# A helical minibinder against a Streptomyces endonuclease

The target is a DNA/RNA non-specific endonuclease from an unclassified Streptomyces, possibly just one domain of it: MLAGATPVLVHNCGPVYSEIADGRRGAAYAEVSPQTLDDASAGRIGSEPGKRKPDGFRSGVGDSRGHLIGRQFGGDGRDMRNIIVQGGVQNNGAISAAEDAIAAHVRSSGNTIMMSVTPIYGEARYRATHVRIEAVDDFGWSFDQTIPNF

The starting binder is a 63-residue miniprotein: MKEIEEEFNELIKELFKIFKELRKEIRKYPSNSPEYRRLIDKHRKVFEDALSVKRELKKYLKK

Structure prediction before any mutation:
Amino acid sequence: MLAGATPVLVHNCGPVYSEIADGRRGAAYAEVSPQTLDDASAGRIGSEPGKRKPDGFRSGVGDSRGHLIGRQFGGDGRDMRNIIVQGGVQNNGAISAAEDAIAAHVRSSGNTIMMSVTPIYGEARYRATHVRIEAVDDFGWSFDQTIPNF
Amino acid sequence: MKEIEEEFNELIKELFKIFKELRKEIRKYPSNSPEYRRLIDKHRKVFEDALSVKRELKKYLKK
């Protein structure tokens, strides 16, 4: 535990989350660097997923606890502001692919990004219809996908 | 002449400095406080500005 007097580095901070409003989540934001990805991969940040189900979760229909900010980006799986109902098994692949593309850019470029993940709600009170994943780096790269979540 | 792309990227770098400052301030408040809510809203606006800068650059380069 030599050079790792880590408490003095807490201002580098993990993700920030909008408050839950009427059962709905808002945008979540994360700064992601190669160090962020390394720390998550090594288990230095992140936690075992929590078990608490978000509003609107339905048992037995393929719903899952989706992270707005994934664990690989430092997302907290126990912070309910970061957890939505992720519906449709086929949509999980598209969300994972977007996250993988962002992570691949961070590793290949060495650049730091700011990312935002925003649930978009329609008429259903607690179930987002889409998840918008956006990112920019501090050079010329950006990312923007709106992915169905039904 | 300095390329317009470099000017846009410098603006983005300034916005990243603002992100870091906002994160420091956000951490000072409980997550259910009015101050936290206002700072998150500012963070969102700065992020939207960064996306807007990137979108404008893309339009310019595709002319």
């Amino acid at each position: 535990m030599l050079a790792g007097a880590t408490p003095v580095l807490v201002h580098n901070c993990g993700p920030v989350y909008s408050e839950i409003a009427d059962g709905r989540r808002g945008a979540a934001y994360a700064e992601v660097s190669p160090q962020t990805l390394d720390d998550a991969s090594a288990g230095r940040i992140g936690s075992e997923p929590g078990k608490r189900k978000p509003d609107g979760f339905r048992s037995g229909v393929g719903d899952s606890r989706g992270h707005l900010i994934g664990r690989q980006f430092g997302g907290d799986g126990r912070d309910m502001r970061n957890i939505i109902v992720q519906g449709g098994v086929q949509n999980n692949g598209a969300i994972s692919a977007a996250e993988d593309a962002i992570a691949a850019h961070v590793r290949s470029s060495g650049n730091t990004i700011m990312m935002s993940v925003t649930p978009i709600y329609g008429e259903a009170r607690y179930r987002a219809t889409h998840v918008r994943i956006e990112a920019v780096d501090d050079f010329g790269w950006s990312f923007d996908q709106t992915i169905p979540n039904f | 002449m300095k390329e317009i792309e470099e000017e846009f990227n410098e603006l983005i770098k300034e916005l990243f400095k603002i992100f870091k400052e906002l994160r420091k301030e956000i951490r000072k408040y409980p997550s259910n406080s009015p101050e936290y809510r206002r700072l998150i809203d500012k963070h969102r606006k700065v992020f939207e500005d960064a996306l807007s800068v990137k979108r404008e650059l893309k339009k310019y380069l595709k002319k």

The site centers on target strands carrying Tyr29, Glu31, Met114 and Val136. On one side lies the loop from Asp137 to Trp141, and on the other are Asn12 to Glu19 and nearby Arg81. The binder covers this surface with two helices joined by a loop. All structures and effects on binding described here are computed, and none is measured. Each step mutates the working design, the best so far, and is compared with it.

## Helix 2 and the connecting loop

Step 1, K54N in helix 2, is expected to enhance affinity greatly. Lys54 lies against target Val136 and Ser142, forms a salt bridge with Asp137 and hydrogen bonds to the Phe139 backbone. Asn54 stays on Val136, meets Gly140 and bonds to the Trp141 backbone instead. A short polar side chain seems to fit this target loop well enough to outweigh the lost salt bridge. K54N joins the working design.

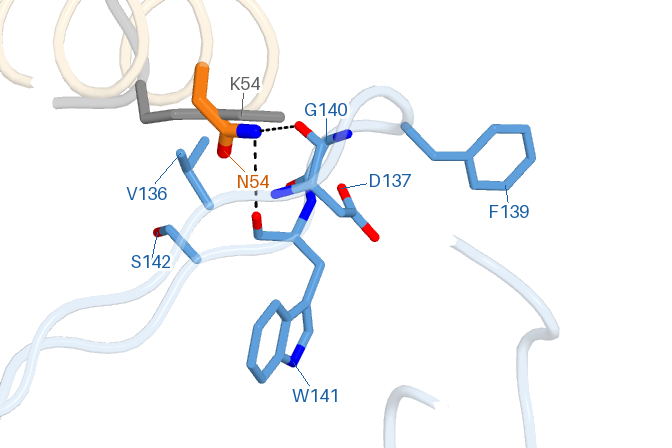
K54N beside target Val136, Asp137, Phe139, Gly140, Trp141 and Ser142, with the old side chain gray, the new one orange and target residues blue. Only one of the repeated predictions is pictured each time, with dashes for its possible hydrogen bonds; the description keeps to bonds found in a majority of the models.

In step 2, K20Y/F47M/L57M is predicted to be neutral. Tyr20 and Met57 make fuller contact with target Glu31 and Gly140, respectively. Met47 keeps target Met114 but loses the Tyr29 and Ser116 contacts of the phenyl ring, and binder Arg23 loses its salt bridge to Glu31. Gains and losses may cancel, and the set is dropped.

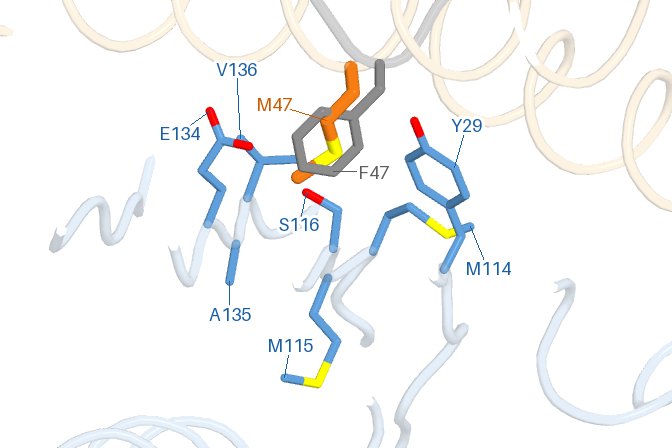
F47M with target Tyr29, Met114, Ser116 and Glu134.

Predicted affinity holds steady in step 3, S31D. Ser31 in the binder loop only grazes target Glu19 and Arg81, whereas Asp31 forms a salt bridge with Arg81. An ion pair at the rim may repay little more than the cost of shedding water. Ser31 stays.

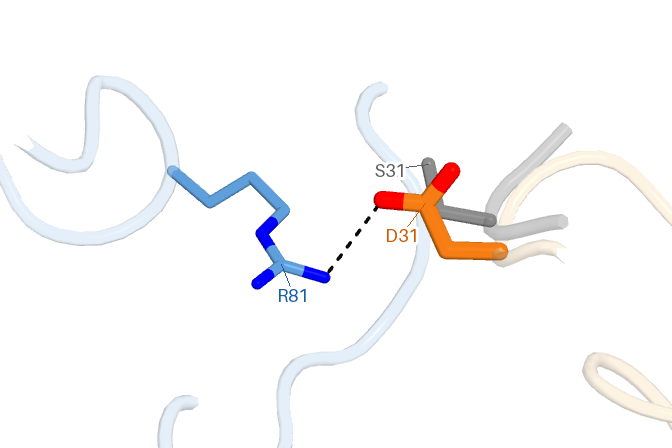
S31D and target Arg81.

Step 4, L51I in helix 2, comes out level in the prediction. Leu51 skims the target strand around Val136, and the β-branched isoleucine settles against that valine. The closer hydrophobic contact brings no clear gain, so it is not kept.

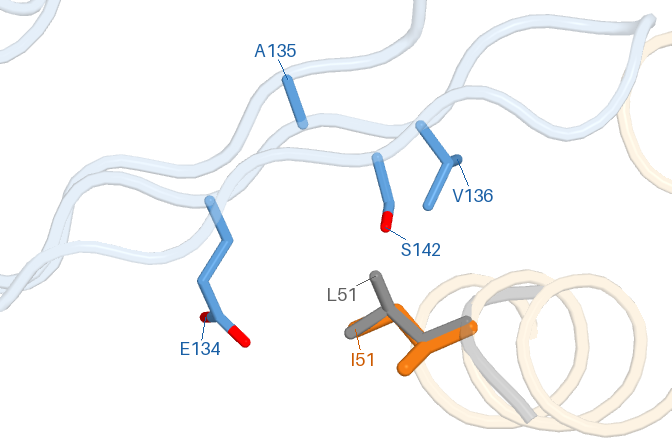
L51I near target Glu134, Ala135, Val136 and Ser142.

## The Met114 patch and the rim around Arg81

With F19L in step 5, predicted affinity increases. Both side chains rest on target Met114 from helix 1. Along that helix, Asn9, Lys13 and Lys20 gain contacts with target Phe139, Asp138 and Cys13, respectively, though a few contacts elsewhere disappear. The smaller leucine may let the helix seat more comfortably. F19L is carried forward.

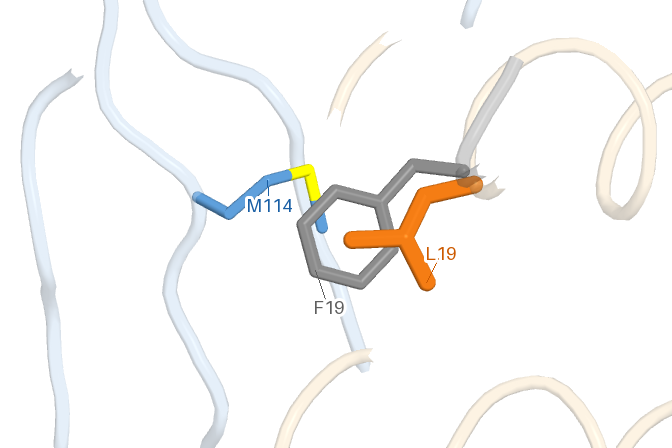
F19L and target Met114.

Step 6 applies S31D to the updated working design, and it is again predicted to be neutral. Simple contact with target Arg81 becomes a salt bridge, with no other change at the interface. The mutation is set aside.

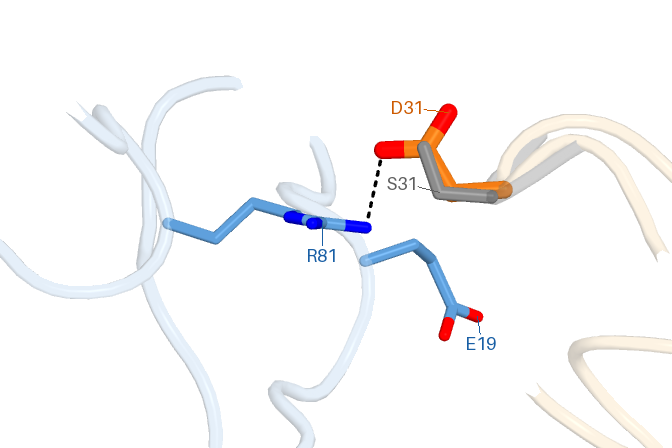
S31D with target Glu19 and Arg81.

R23Q, step 7, is expected to reduce affinity. Arg23 on helix 1 lies across target Val16 and Met114 and pairs with Glu31. Glutamine, shorter and uncharged, keeps only Val16. Both reach and positive charge probably matter here, and Arg23 is retained.

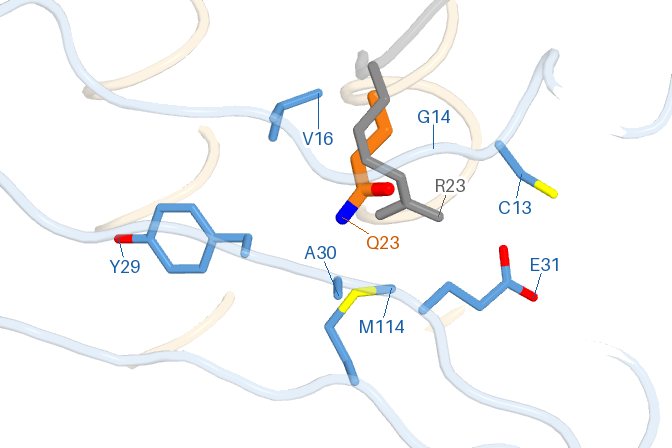
R23Q with target Val16, Glu31 and Met114.

In step 8, R27K is predicted to be harmless. Arg27, late in helix 1, touches target Cys13 and Gly14 and hydrogen bonds to the Gly14 backbone. Lysine keeps the touching surfaces, adds Val16 and bonds to the Pro15 backbone instead. Either long cationic donor seems adequate, and the working design is unchanged.

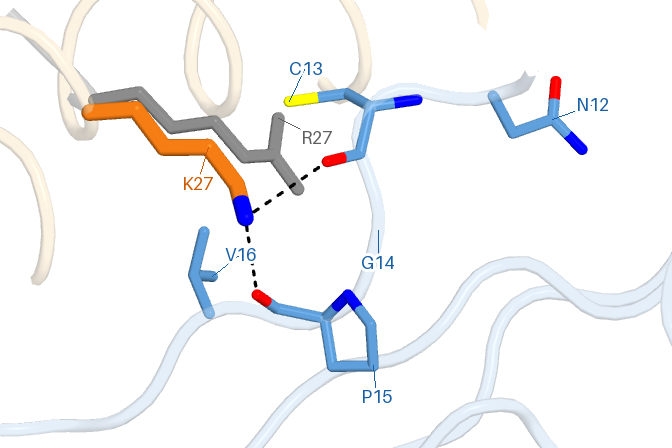
R27K along target Cys13, Gly14, Pro15 and Val16.

Step 9, S31Y, leaves predicted affinity about where it is. Serine meets only target Arg81, while tyrosine also spreads over Tyr17 to Ile20 and bonds to the Ser18 and Ile20 backbones. However, binder Tyr36 loses its hydrogen bond to Arg81, which may offset the larger footprint. The tyrosine is not adopted.

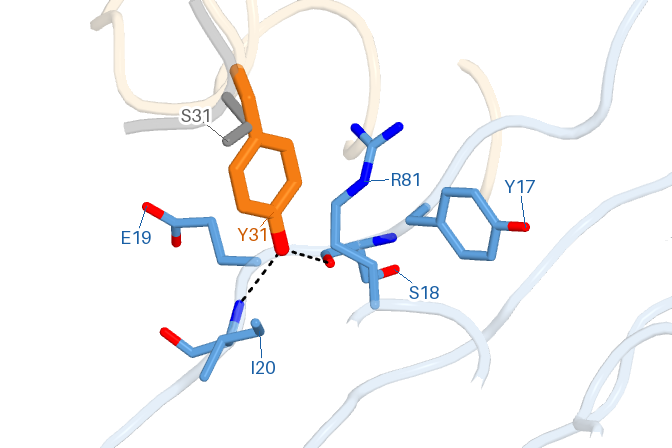
S31Y with target Tyr17, Ser18, Glu19, Ile20 and Arg81.

I26L in step 10 is predicted to be neutral and is not kept. Both isomers reach target Val16 from helix 1, suggesting that this hydrophobic contact tolerates either branching pattern.

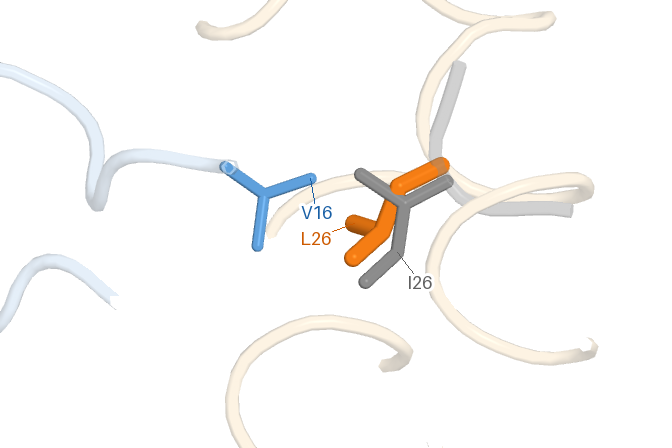
I26L and target Val16.

Step 11, R37M in helix 2, comes out even in the prediction. Arg37 forms a salt bridge with target Glu19, while methionine makes no lasting contact. Binder Ser31 picks up a hydrogen bond to Glu19, so the bridge may be replaceable or simply worth little. Arg37 remains.

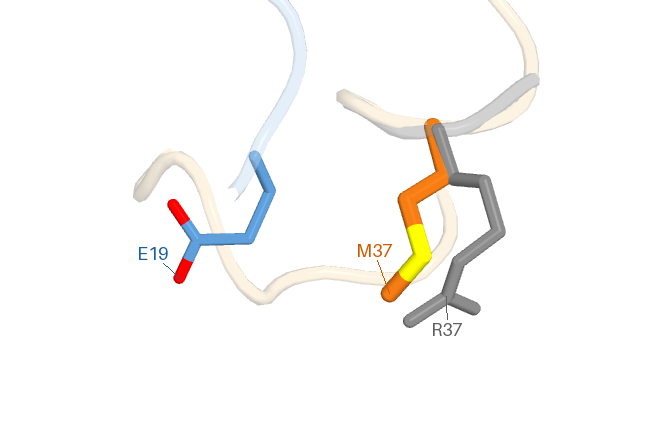
R37M and target Glu19.

## The Asp138 loop and the central strands

Predicted affinity decreases sharply with I12R/K20H/A50F in step 12. Ile12 rests against target Asp138, but Arg12 only brushes that loop despite its complementary charge. His20 replaces a salt bridge to target Glu31 with a hydrogen bond and loses Cys13. Phe50 brings a ring against target Val136 and Asp137 where alanine scarcely reaches, and binder Phe16 loses Val136. Crowding and weaker charge pairing are both plausible, but no single mutation can be blamed. All three are discarded.

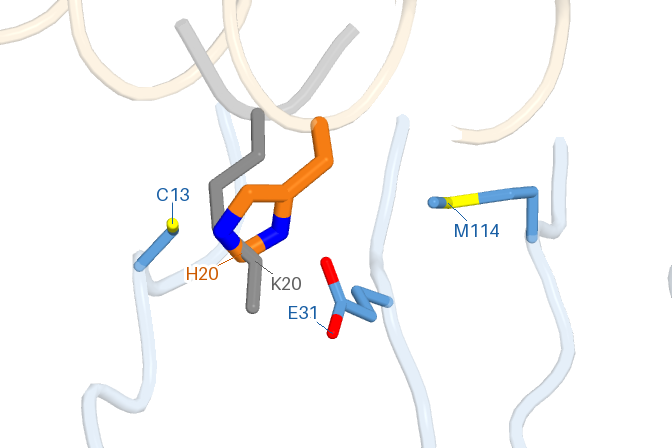
K20H with target Cys13, Glu31 and Met114.

Step 13, N54D, is predicted to be neutral. Aspartate stays against target Val136 but gives up Gly140 and the Trp141 backbone bond, bonding to Ser142 instead. Together with step 1, this suggests that compact polar shape matters more here than any particular hydrogen bond. Asn54 is kept.

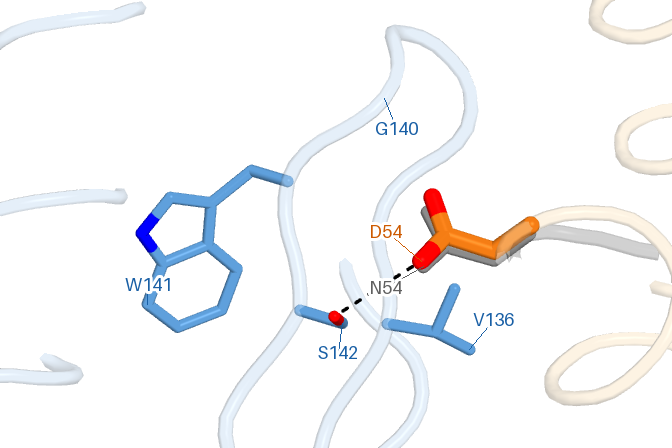
N54D with target Val136, Gly140, Trp141 and Ser142.

In step 14, S31D/I40M/L51I comes out ahead in the prediction. Asp31 pairs with target Arg81 and touches Glu19. Met40 in helix 2 extends the isoleucine's contacts with target Val16 and Ser18 to Tyr17 and Tyr29, and Ile51 adds Glu134 to Val136. Binder Asn9 and Lys13 also gain polar links to target Asp138. Since S31D and L51I are each predicted to be neutral alone, the longer, flexible Met40 is a plausible contributor, but it is never tested separately. All three enter the working design.

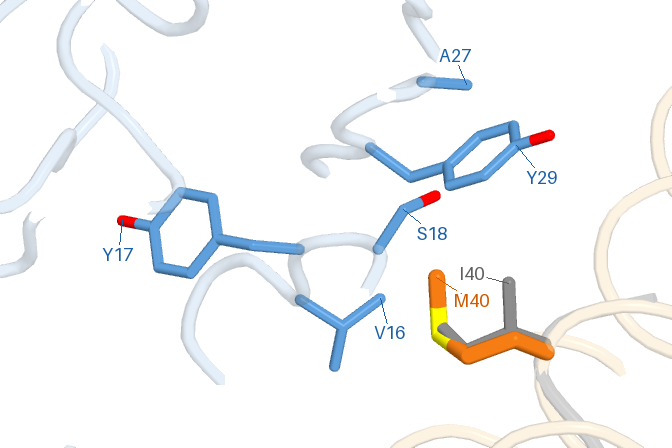
I40M among target Val16, Tyr17, Ser18, Ala27 and Tyr29.

I12L, step 15, is predicted to be harmless. Leucine lies against target Asp138 just as isoleucine does, so either aliphatic side chain appears to serve this part of helix 1. With no gain, Ile12 stays.

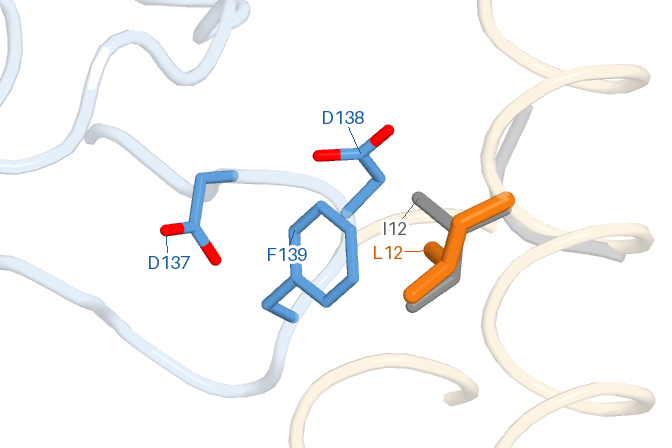
I12L beside target Asp137, Asp138 and Phe139.

Step 16, L19Y, is predicted to be strongly deleterious. Tyrosine still contacts target Met114, but binder Asn9 and Lys13 lose their links to Asp138, while Arg23 gains backbone bonds to target Cys13 and Gly14. As with Phe19, the ring may be too bulky for helix 1 to sit well, and the hydroxyl adds polarity to a hydrophobic patch. Leu19 is retained.

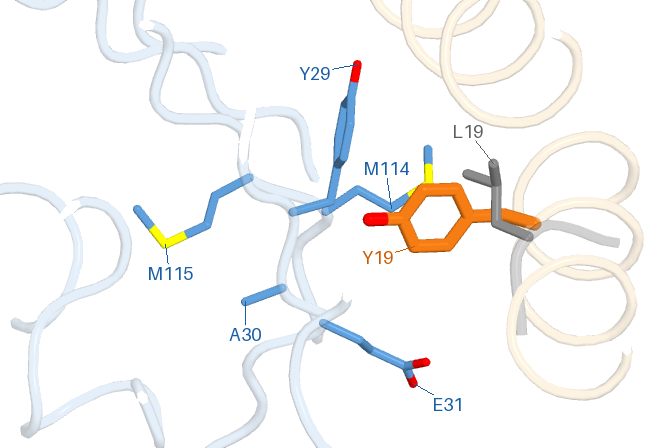
L19Y with target Tyr29, Glu31 and Met114.

## The segment from Asn12 to Tyr17

Y36I in step 17 is expected to reduce affinity greatly. Tyr36 in helix 2 hydrogen bonds to target Arg81 and the Tyr17 backbone, which an isoleucine side chain cannot do. The mutant cannot be placed reliably on the target, so its contacts are unknown and the loss of these bonds is only a likely explanation. It is dropped.

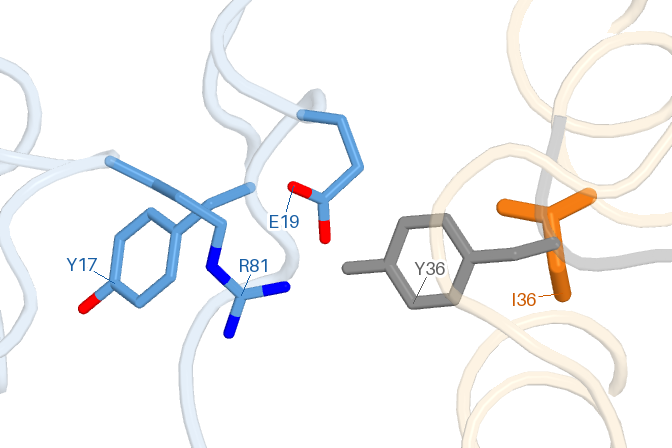
Y36I with target Tyr17, Glu19 and Arg81.

With R27E in step 18, predicted affinity decreases. In the current working design, Arg27 hydrogen bonds to the backbone of target Asn12, Gly14 and Pro15. Glutamate hardly reaches the target, just grazing His11. Unlike arginine or lysine, it cannot donate to backbone carbonyls, which probably explains the loss. Arg27 stays.

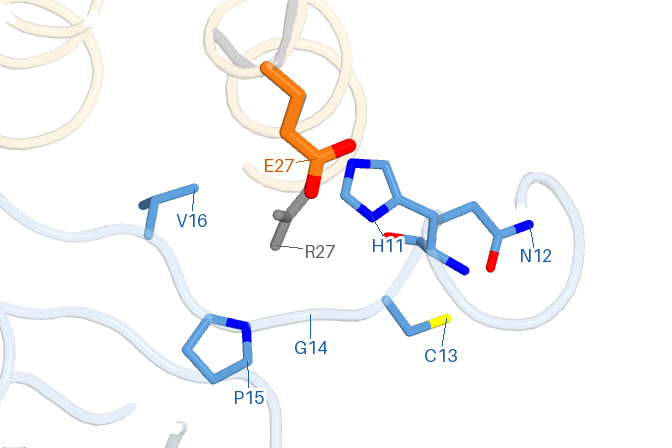
R27E along target His11 to Val16.

Step 19, E10K/R27H/H43F, falls behind in the prediction. Binder position 10 has no stable target contact with either charge. His27 remains against target Asn12 and Gly14 and adds Val16, but of the arginine's backbone bonds it keeps only the one to Gly14. Phe43 adds target Met114 to the histidine's Tyr29 contact, while binder Lys13 loses its salt bridge to Asp138. The thinner polar network may be responsible, though the mutations cannot be separated. None is kept.

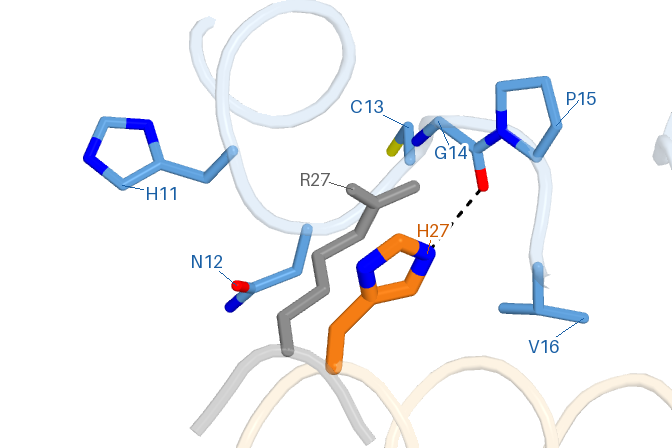
R27H along target His11 to Val16.

## What the target wants

The best design is that of step 14, carrying F19L/S31D/I40M/L51I/K54N. Its modelled interface is confident, and its predicted affinity is far above that of the starting binder.

Final sequence: MKEIEEEFNELIKELFKILKELRKEIRKYPDNSPEYRRLMDKHRKVFEDAISVNRELKKYLKK

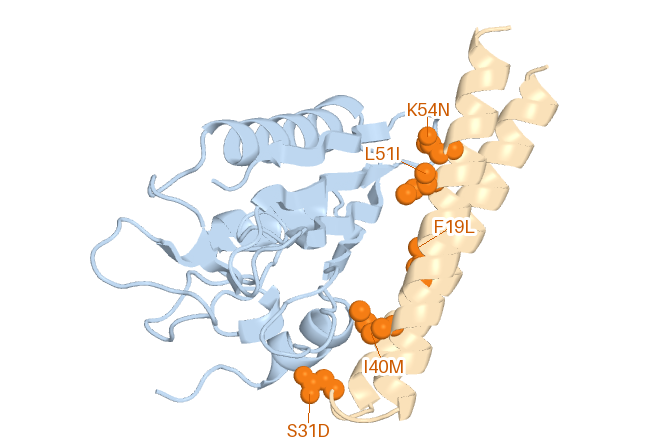
The final complex, with the target pale blue, the binder pale orange and side chains that differ from the start as orange spheres.

The predictions favor a hydrophobic center over target Tyr29, Met114 and Val136, supplied by binder Phe16, Leu19, Met40, Phe47 and Ile51. Position 19 does best with leucine, and aromatic rings there, especially tyrosine, are best avoided. Binder positions 12, 26 and 51 accept leucine or isoleucine, while support for Met40 comes only from a combination.

Around this center, the predictions favor specific polar side chains on the binder. Position 54 wants a short one, asparagine or aspartate, against the target loop. Position 23 prefers arginine to glutamine, spanning target Met114 and Glu31. Position 27 wants a long cationic donor for the target backbone around Gly14 and disfavors glutamate. Tyr36 is best preserved, with its bonds to target Tyr17 and Arg81. Positions 31 and 37 at the rim are permissive, and adding or removing a salt bridge there does little on its own for predicted affinity.